# Reading a minibinder's interface with a DUF4440 protein

The starting design is a 67-residue minibinder that lays its second helix across a DUF4440 domain-containing protein from Enterobacterales, touching helix, strand and loop residues along the way.

Target sequence: MNRYFQEVIDAHHLISDVLGKQDASGDKRSQLLSRFDHGFIMIAPTGAIFDHQQLVDFFEQQQGSRPGLKITLFDFILIAEDEKNAIIAYKERQDFPDKPSTLRYSTLVFSHEQGRLQWRHLHETFLPL

Starting binder sequence: QRWKSREDFERQFAAFAARLRAQYQEEGRRTGMSPARAEYKNRRLLAVQRIQKEEDYAVQQLLLARR

The two are predicted to dock like this:
Amino acid sequence: MNRYFQEVIDAHHLISDVLGKQDASGDKRSQLLSRFDHGFIMIAPTGAIFDHQQLVDFFEQQQGSRPGLKITLFDFILIAEDEKNAIIAYKERQDFPDKPSTLRYSTLVFSHEQGRLQWRHLHETFLPL
Amino acid sequence: QRWKSREDFERQFAAFAARLRAQYQEEGRRTGMSPARAEYKNRRLLAVQRIQKEEDYAVQQLLLARR
């Protein structure tokens, strides 16, 4: 498994836990947030921009807000890579027990810092199902 | 359909924001929090709520377009 693809998979396990249930078994929110560079920017499918602090606020406020959320990741592509950065793309399907599913396409930039991957920039768009 | 139009979305969000601000001001008076601190927390909460509700609106519009 590509290490960048595995990182996205691992992070989304934490995301689904944080959004889908209370963190009763550990500090999953802390583990999740530690993966993001402090200069991280996310552009949501609506065009809304999250900085690092707003991402912190989002996960604090939205913990347990999406019970039954299931996240499926697929169609991973490595776009570019050098010793300092990596750029990947992938699709994300979100399924809920009582809401319509959504599908989004993401472009994600990682930076390498002392052997660790840090999320630097994420851009998402909605796709039709 | 949760919102009839973009204008309706903005109207409903403004009402929500006004109610939330009043709740934060009341809770701040009850707990001794400074007005500036209460307003800061209110603004941070509203920003996240806005983003989430905008996404919900976008999903509504996508579903309507499929019909």
């Amino acid at each position: 498994m590509n290490r960048y693809f595995q990182e996205v998979i691992d992070a989304h396990h934490l995301i689904s836990d944080v959004l889908g249930k209370q963190d009763a078994s550990g500090d999953k929110r802390s583990q999740l947030l530690s993966r993001f560079d402090h200069g991280f920017i996310m552009i949501a499918p609506t065009g809304a921009i999250f900085d690092h602090q707003q991402l912190v606020d989002f996960f604090e406020q939205q913990q347990g807000s999406r019970p039954g959320l299931k996240i499926t990741l697929f169609d991973f592509i490595l776009i570019a890579e050098d010793e300092k950065n990596a750029i990947i793309a992938y699709k994300e399907r979100q399924d809920f027990p009582d809401k319509p599913s959504t599908l989004r396409y993401s472009t994600l930039v990682f930076s390498h810092e002392q052997g660790r991957l840090q999320w630097r920039h994420l851009h998402e768009t909605f796709l039709p199902l | 359909q949760r919102w009839k139009s973009r204008e309706d979305f903005e109207r409903q969000f403004a009402a929500f924001a006004a109610r939330l601000r009043a709740q934060y001001q009341e809770e701040g008076r009850r707990t001794g929090m400074s007005p500036a601190r209460a307003e800061y927390k209110n603004r941070r909460l509203l920003a996240v709520q806005r983003i989430q509700k905008e996404e919900d609106y976008a999903v509504q519009q996508l579903l309507l377009a499929r019909r």

At one end of the interface, the binder's Arg44, Leu45, Val48 and Gln49 meet a helical stretch of the target. Binder residues Ile51, Gln52 and Glu55 occupy the middle, while Val59, Leu62 and Leu63 reach the patch around the target's Pro100, Thr102 and Phe126.

Every structure and binding outcome here is computed, and none is measured. Each step makes one mutation in the parent sequence, meaning the best design so far, and is judged against it.

## Around the target's Phe126

The binder's Val59 rests against the target's Thr102 and Phe126. What does Val59 to Phe do to binding? The prediction is unfavourable: binding suffers, and valine stays. The variant has no reliable placement on the target, but a plausible reading is that a phenyl ring needs more room than these strand residues leave.

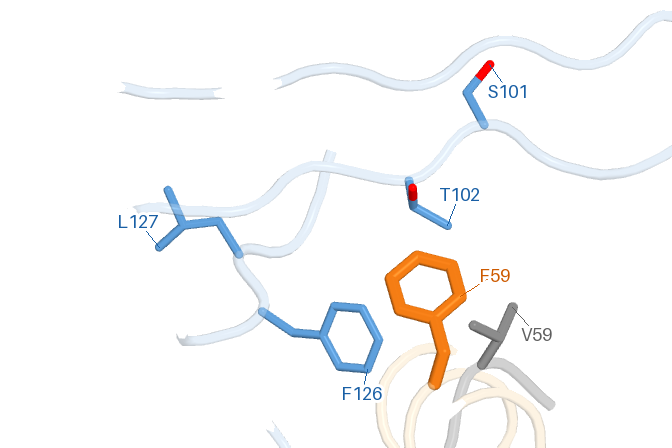
Val59 to Phe near the target's Thr102 and Phe126, with the old side chain gray, the new one orange and target residues blue. Dashes in these pictures mark polar contacts in a single prediction; the text goes by what most predictions agree on, which may be fewer bonds.

One turn along the binder, Leu62 also leans on the target's Phe126. Would Leu62 to Trp make a stronger or weaker binder? Weaker, by prediction, so leucine remains. The modelled arrangement becomes uncertain, perhaps because a broad, rigid indole cannot settle where leucine does.

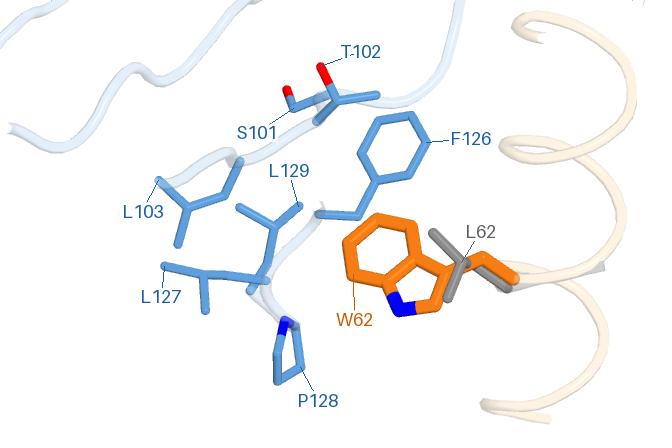
Leu62 to Trp, with the target's Thr102, Phe126 and Leu129.

The binder's Glu55 forms a salt bridge with the target's Arg104 and touches Phe126. Is Glu55 to Tyr likely to gain or lose affinity? It is expected to lose a great deal, and is set aside. No dependable contacts can be read, though tyrosine removes the negative charge and adds bulk, and either could hurt.

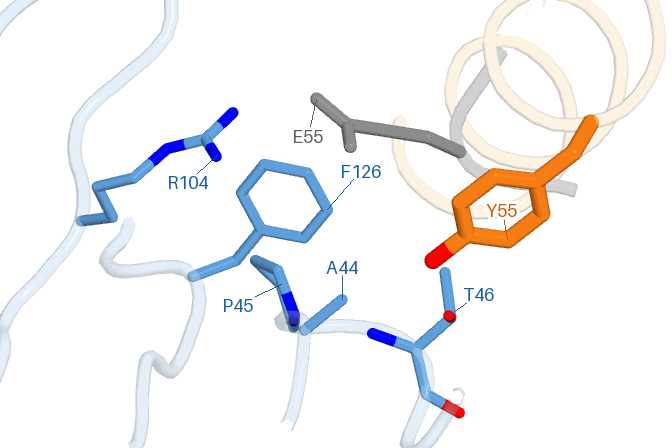
Glu55 to Tyr, laid onto the parent sequence's pose, beside the target's Pro45, Arg104 and Phe126.

## Polar partners: the target's Arg66, Asp57 and Arg104

Gln52 of the binder makes a hydrogen bond to Arg66 in a target loop. How does Gln52 to Tyr affect binding? Very unfavourably: predicted binding falls sharply, and the parent sequence stands. The complex is too uncertain to interpret in detail, but the site may be too confined for an aromatic ring.

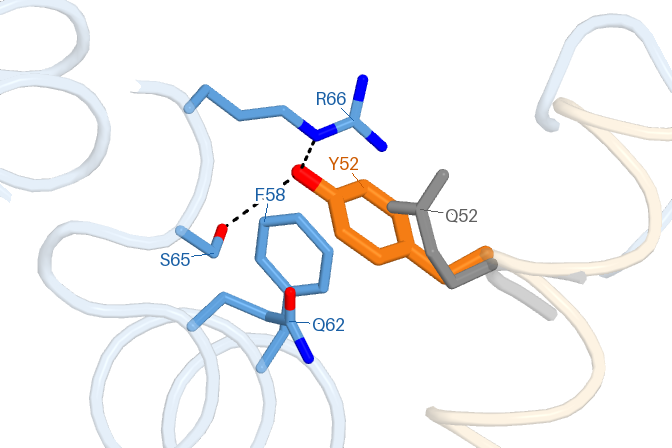
Gln52 to Tyr among the target's Phe58, Gln62 and Arg66.

The binder's Arg44 pairs with the target's Asp57 in a salt bridge. If Arg44 to Glu is made, is the binder stronger or weaker? Much weaker in the prediction, so arginine stays. No trustworthy bound structure emerges. The likely cause is electrostatic, since an attractive pair gives way to two negative charges.

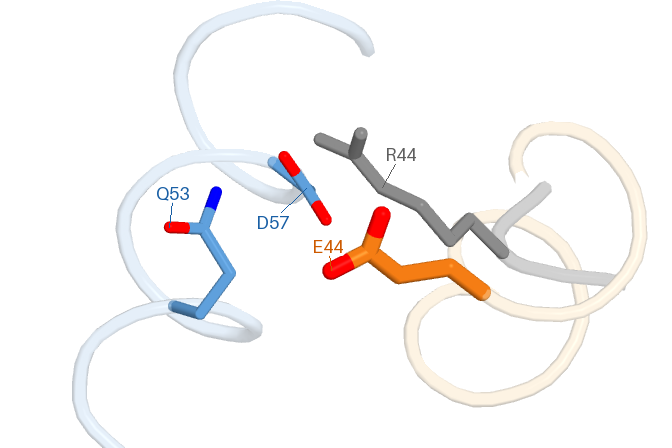
Arg44 to Glu, with the target's Gln53 and Asp57.

Back at the binder's Glu55, with its partners Arg104 and Phe126, should Glu55 to Met gain or lose affinity? A large loss is predicted, and the mutation is dropped. Where this variant sits is unclear. Methionine is flexible and much slimmer than tyrosine, so the missing charge looks like their shared problem.

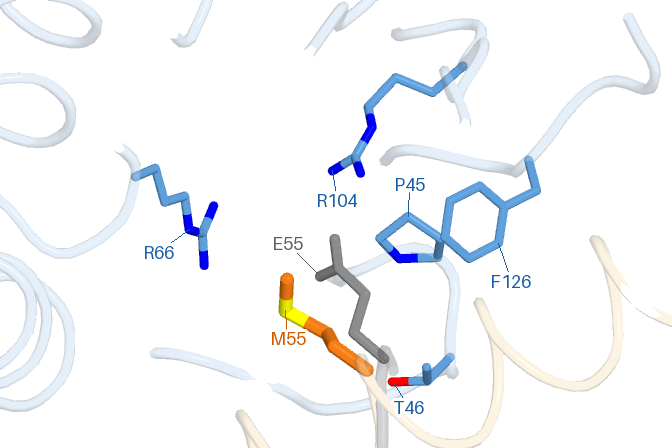
Glu55 to Met, laid onto the parent sequence's pose, near the target's Arg66, Arg104 and Phe126.

What is the effect of Gln52 to Trp, which again replaces the binder's hydrogen-bonding partner for the target's Arg66? Unfavourable: computed binding suffers, though less than with tyrosine, and the parent sequence is unchanged. This variant also lacks a convincing position. Both rings may fit poorly, but size alone cannot explain why the larger one costs less.

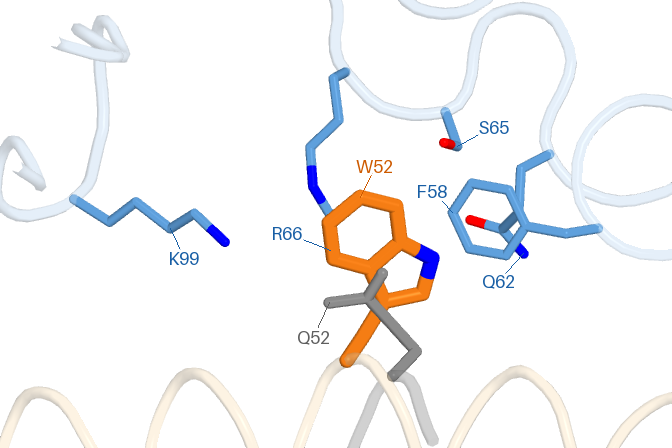
Gln52 to Trp, with the target's Phe58, Gln62, Arg66 and Lys99.

## The target helix at Phe58 and Gln61

The binder's Leu45 lies against the target's Gln61 and shares a backbone hydrogen bond with it. Would Leu45 to His give a stronger or weaker binder? Much stronger, the prediction says, and this variant becomes the parent sequence.

His45 keeps both interactions. Elsewhere, the binder's Gln52 now touches the target's Phe58, while its Gln49 stops packing against Gln61. A polar ring may suit a glutamine neighbour better than leucine does, but these modest changes do not explain so large a gain.

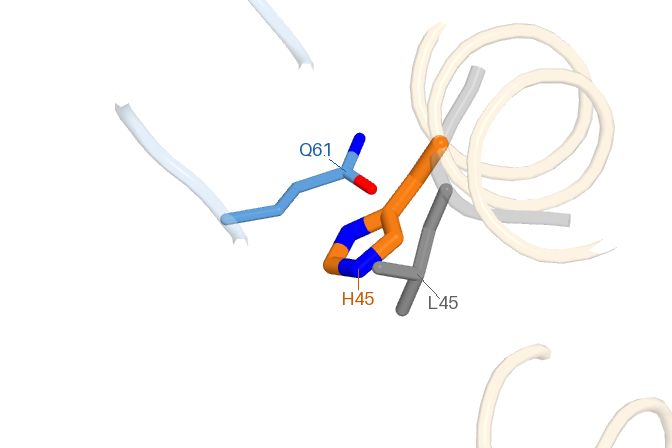
Leu45 to His beside the target's Gln61.

With His45 now making that packing contact and hydrogen bond, is His45 to Ala likely to gain or lose affinity? It is predicted to lose, so histidine is retained. Alanine keeps the backbone bond but no longer packs against Gln61, although the binder's Gln49 resumes doing so. The binder's Val48 and Gln52 also lose touch with the target's Gln54 and Phe58, respectively. The histidine side chain itself therefore seems to help seat the helix.

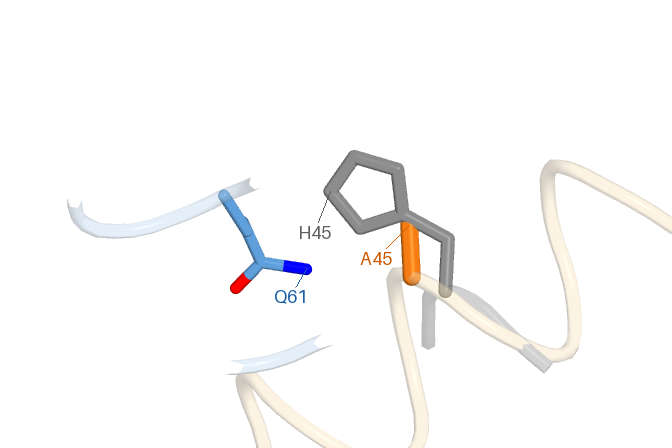
His45 to Ala beside the target's Gln61.

The binder's Gln52 now touches the target's Phe58 as well as bonding to Arg66. What does Gln52 to Val do to binding? The effect is favourable: modelled binding improves, and Val52 joins His45 in the parent sequence.

Valine gives up the hydrogen bond and nestles against the target's Phe58 and Gln62. The binder's Gln49 regains its packing with Gln61, while Val48 leaves Gln54. A compact hydrophobic group apparently suits this spot better than a polar amide, without the bulk of the rings tried earlier.

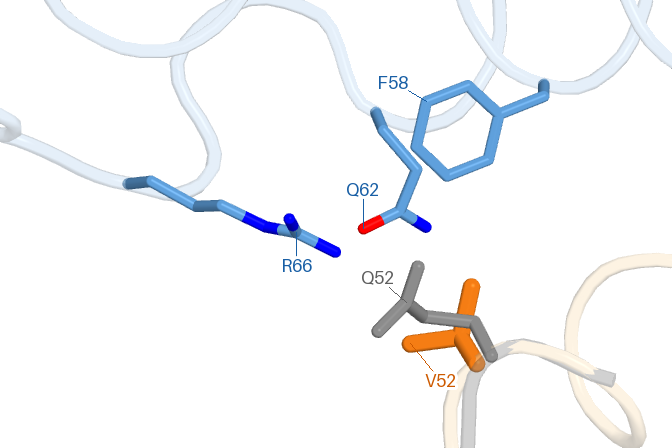
Gln52 to Val, with the target's Phe58, Gln62 and Arg66.

Val48 of the binder sits among the target's Asp57, Phe58 and Gln61. Does Val48 to Gln leave the binder stronger or weaker? Far weaker, as computed, so valine stays. The variant cannot be placed with any certainty. Glutamine is probably too long and too polar for a snug position beside a phenylalanine.

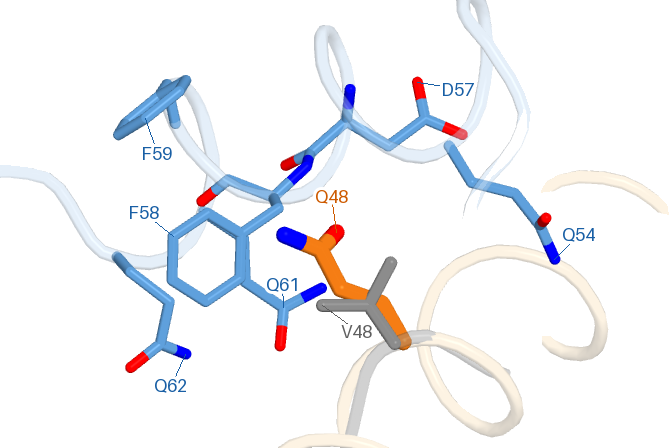
Val48 to Gln, laid onto the parent sequence's pose, facing the target's Asp57, Phe58 and Gln61.

## Between the target's Arg104 and its Pro45 loop

The binder's Glu55 still pairs with the target's Arg104 and touches Phe126. With His45 and Val52 in place, is Glu55 to Met likely to gain or lose affinity? It is again predicted to lose heavily, and is not kept. This time the contacts are readable: methionine lies against the target's Pro45 and Phe126, and the salt bridge is gone. Hydrophobic contact seems a poor substitute for the charge pair.

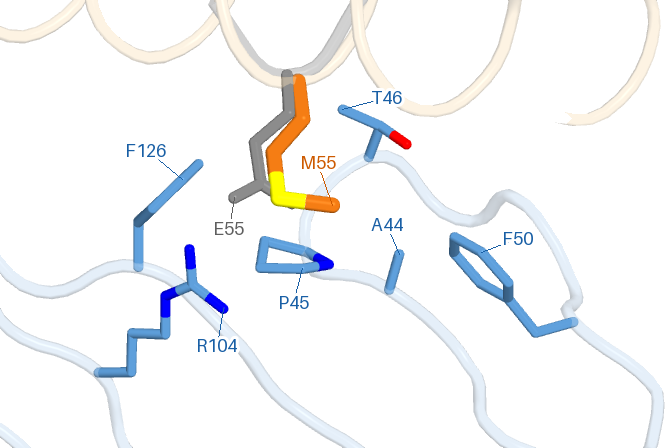
Glu55 to Met, with the target's Pro45, Phe50, Arg104 and Phe126.

How does binding respond to Glu55 to Gln, which offers the same target residues a side chain of nearly identical shape? Very unfavourably: predicted binding drops steeply, and glutamate stays. Glutamine touches Pro45 and Phe126 but makes no salt bridge, and packing shifts around the binder's Val48 and Gln49. Because the shape changes so little, this is the clearest sign that position 55 needs its negative charge.

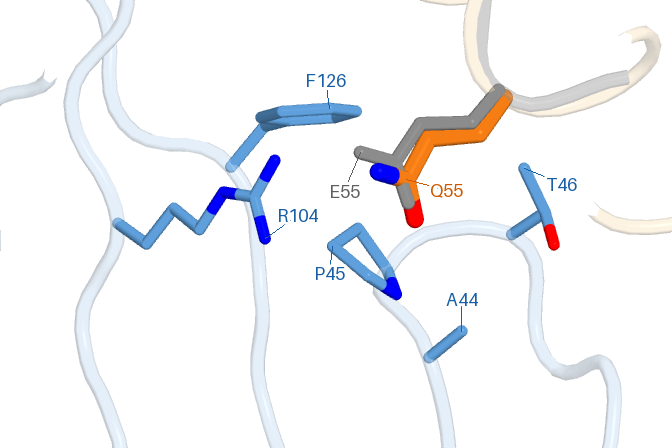
Glu55 to Gln near the target's Pro45, Arg104 and Phe126.

The binder's Ala58 only grazes the target's Thr46 and Phe126. Would Ala58 to Gln be stronger or weaker? Neither: predicted binding is comparable, and the parent sequence keeps alanine. Gln58 now packs against Thr46, as do the binder's Glu54 and Glu55. The added contact may only just repay the cost of ordering a flexible side chain.

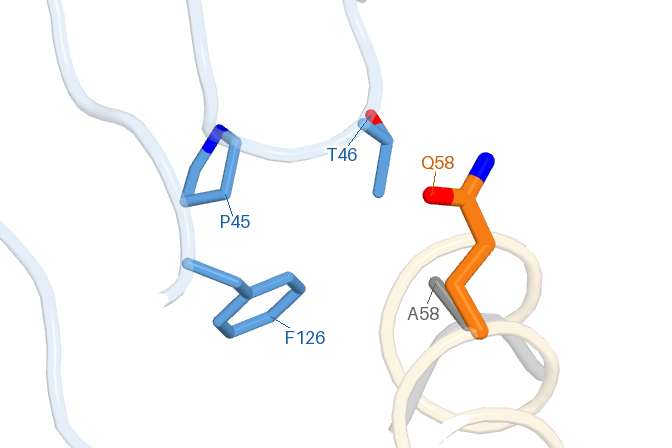
Ala58 to Gln, with the target's Pro45, Thr46 and Phe126.

## The target's Pro100 loop and Phe50 strand

Near the binder's C-terminus, Leu63 rests on the target's Pro100. Is Leu63 to Asp likely to gain or lose affinity? It is predicted to gain, and Asp63 is carried forward. Aspartate touches the same proline, so the contacts do not account for the difference. One possibility is that this position is partly exposed to water, where a charged group is more comfortable than leucine.

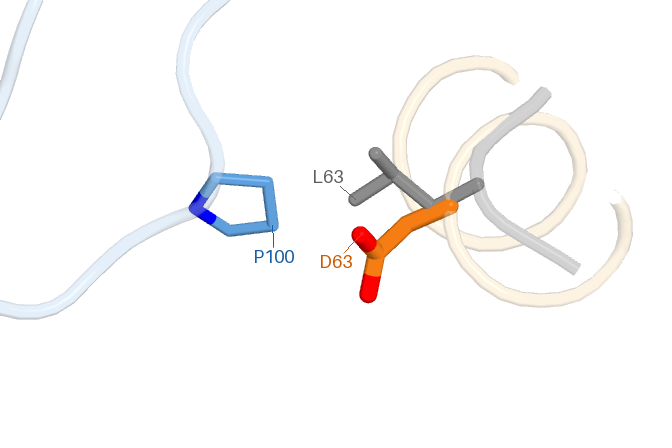
Leu63 to Asp beside the target's Pro100.

The binder's Ile51 lies on the target's strand residues Ala48 and Phe50. What effect does Ile51 to Tyr have? A neutral one: computed binding is about the same, and isoleucine remains. Tyrosine keeps both contacts and also reaches the target's Met42, Ala44 and Phe58, while the binder's Arg44 loses its contact with the target's Gln53. There appears to be room for a ring here, but no clear reward for filling it.

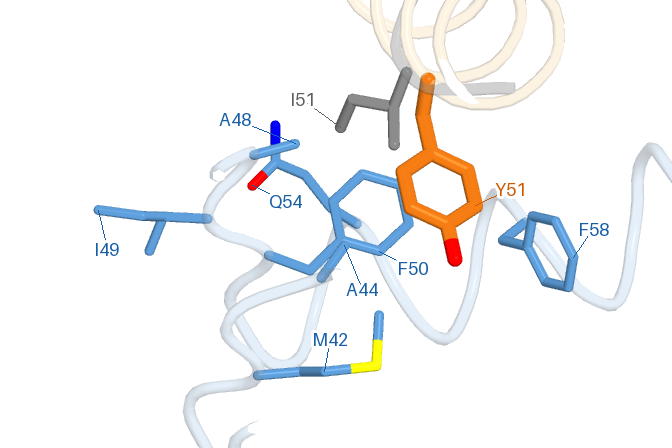
Ile51 to Tyr among the target's Met42, Ala44, Ala48, Phe50 and Phe58.

## The whole interface

The best design of the series combines Leu45 to His, Gln52 to Val and Leu63 to Asp. It has a confidently modelled interface and is predicted to bind far better than the starting design.

Final binder sequence: QRWKSREDFERQFAAFAARLRAQYQEEGRRTGMSPARAEYKNRRHLAVQRIVKEEDYAVQQLDLARR

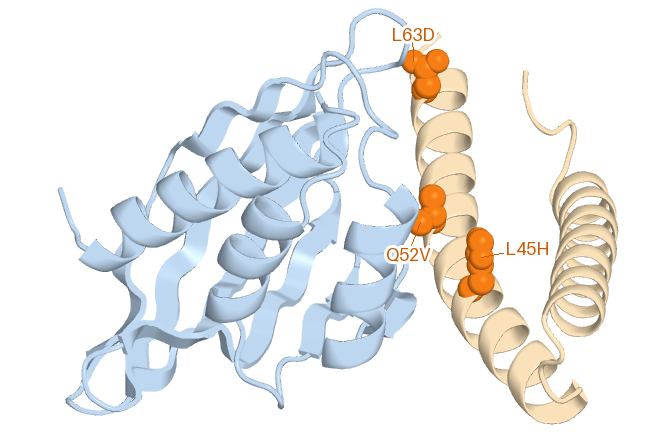
The final complex, with the target pale blue, the binder pale orange and side chains that differ from the start as orange spheres.

The predictions favour a binder helix held by two salt bridges, from Arg44 to the target's Asp57 and from Glu55 to its Arg104. Between them, they favour compact hydrophobic residues at binder positions 48 and 52 against the target's Phe58, with His45 and Gln49 meeting its Gln61. Farther along, the binder's Val59 and Leu62 cover the target's Phe126, and aspartate is preferred to leucine at binder position 63.

Binder positions 51 and 58 tolerate the larger residues tried, though their extra contacts bring no predicted benefit. The changes to avoid are a reversed charge at 44, a neutral residue at 55, a longer polar side chain at 48, and bulky aromatic rings at 52, 59 or 62.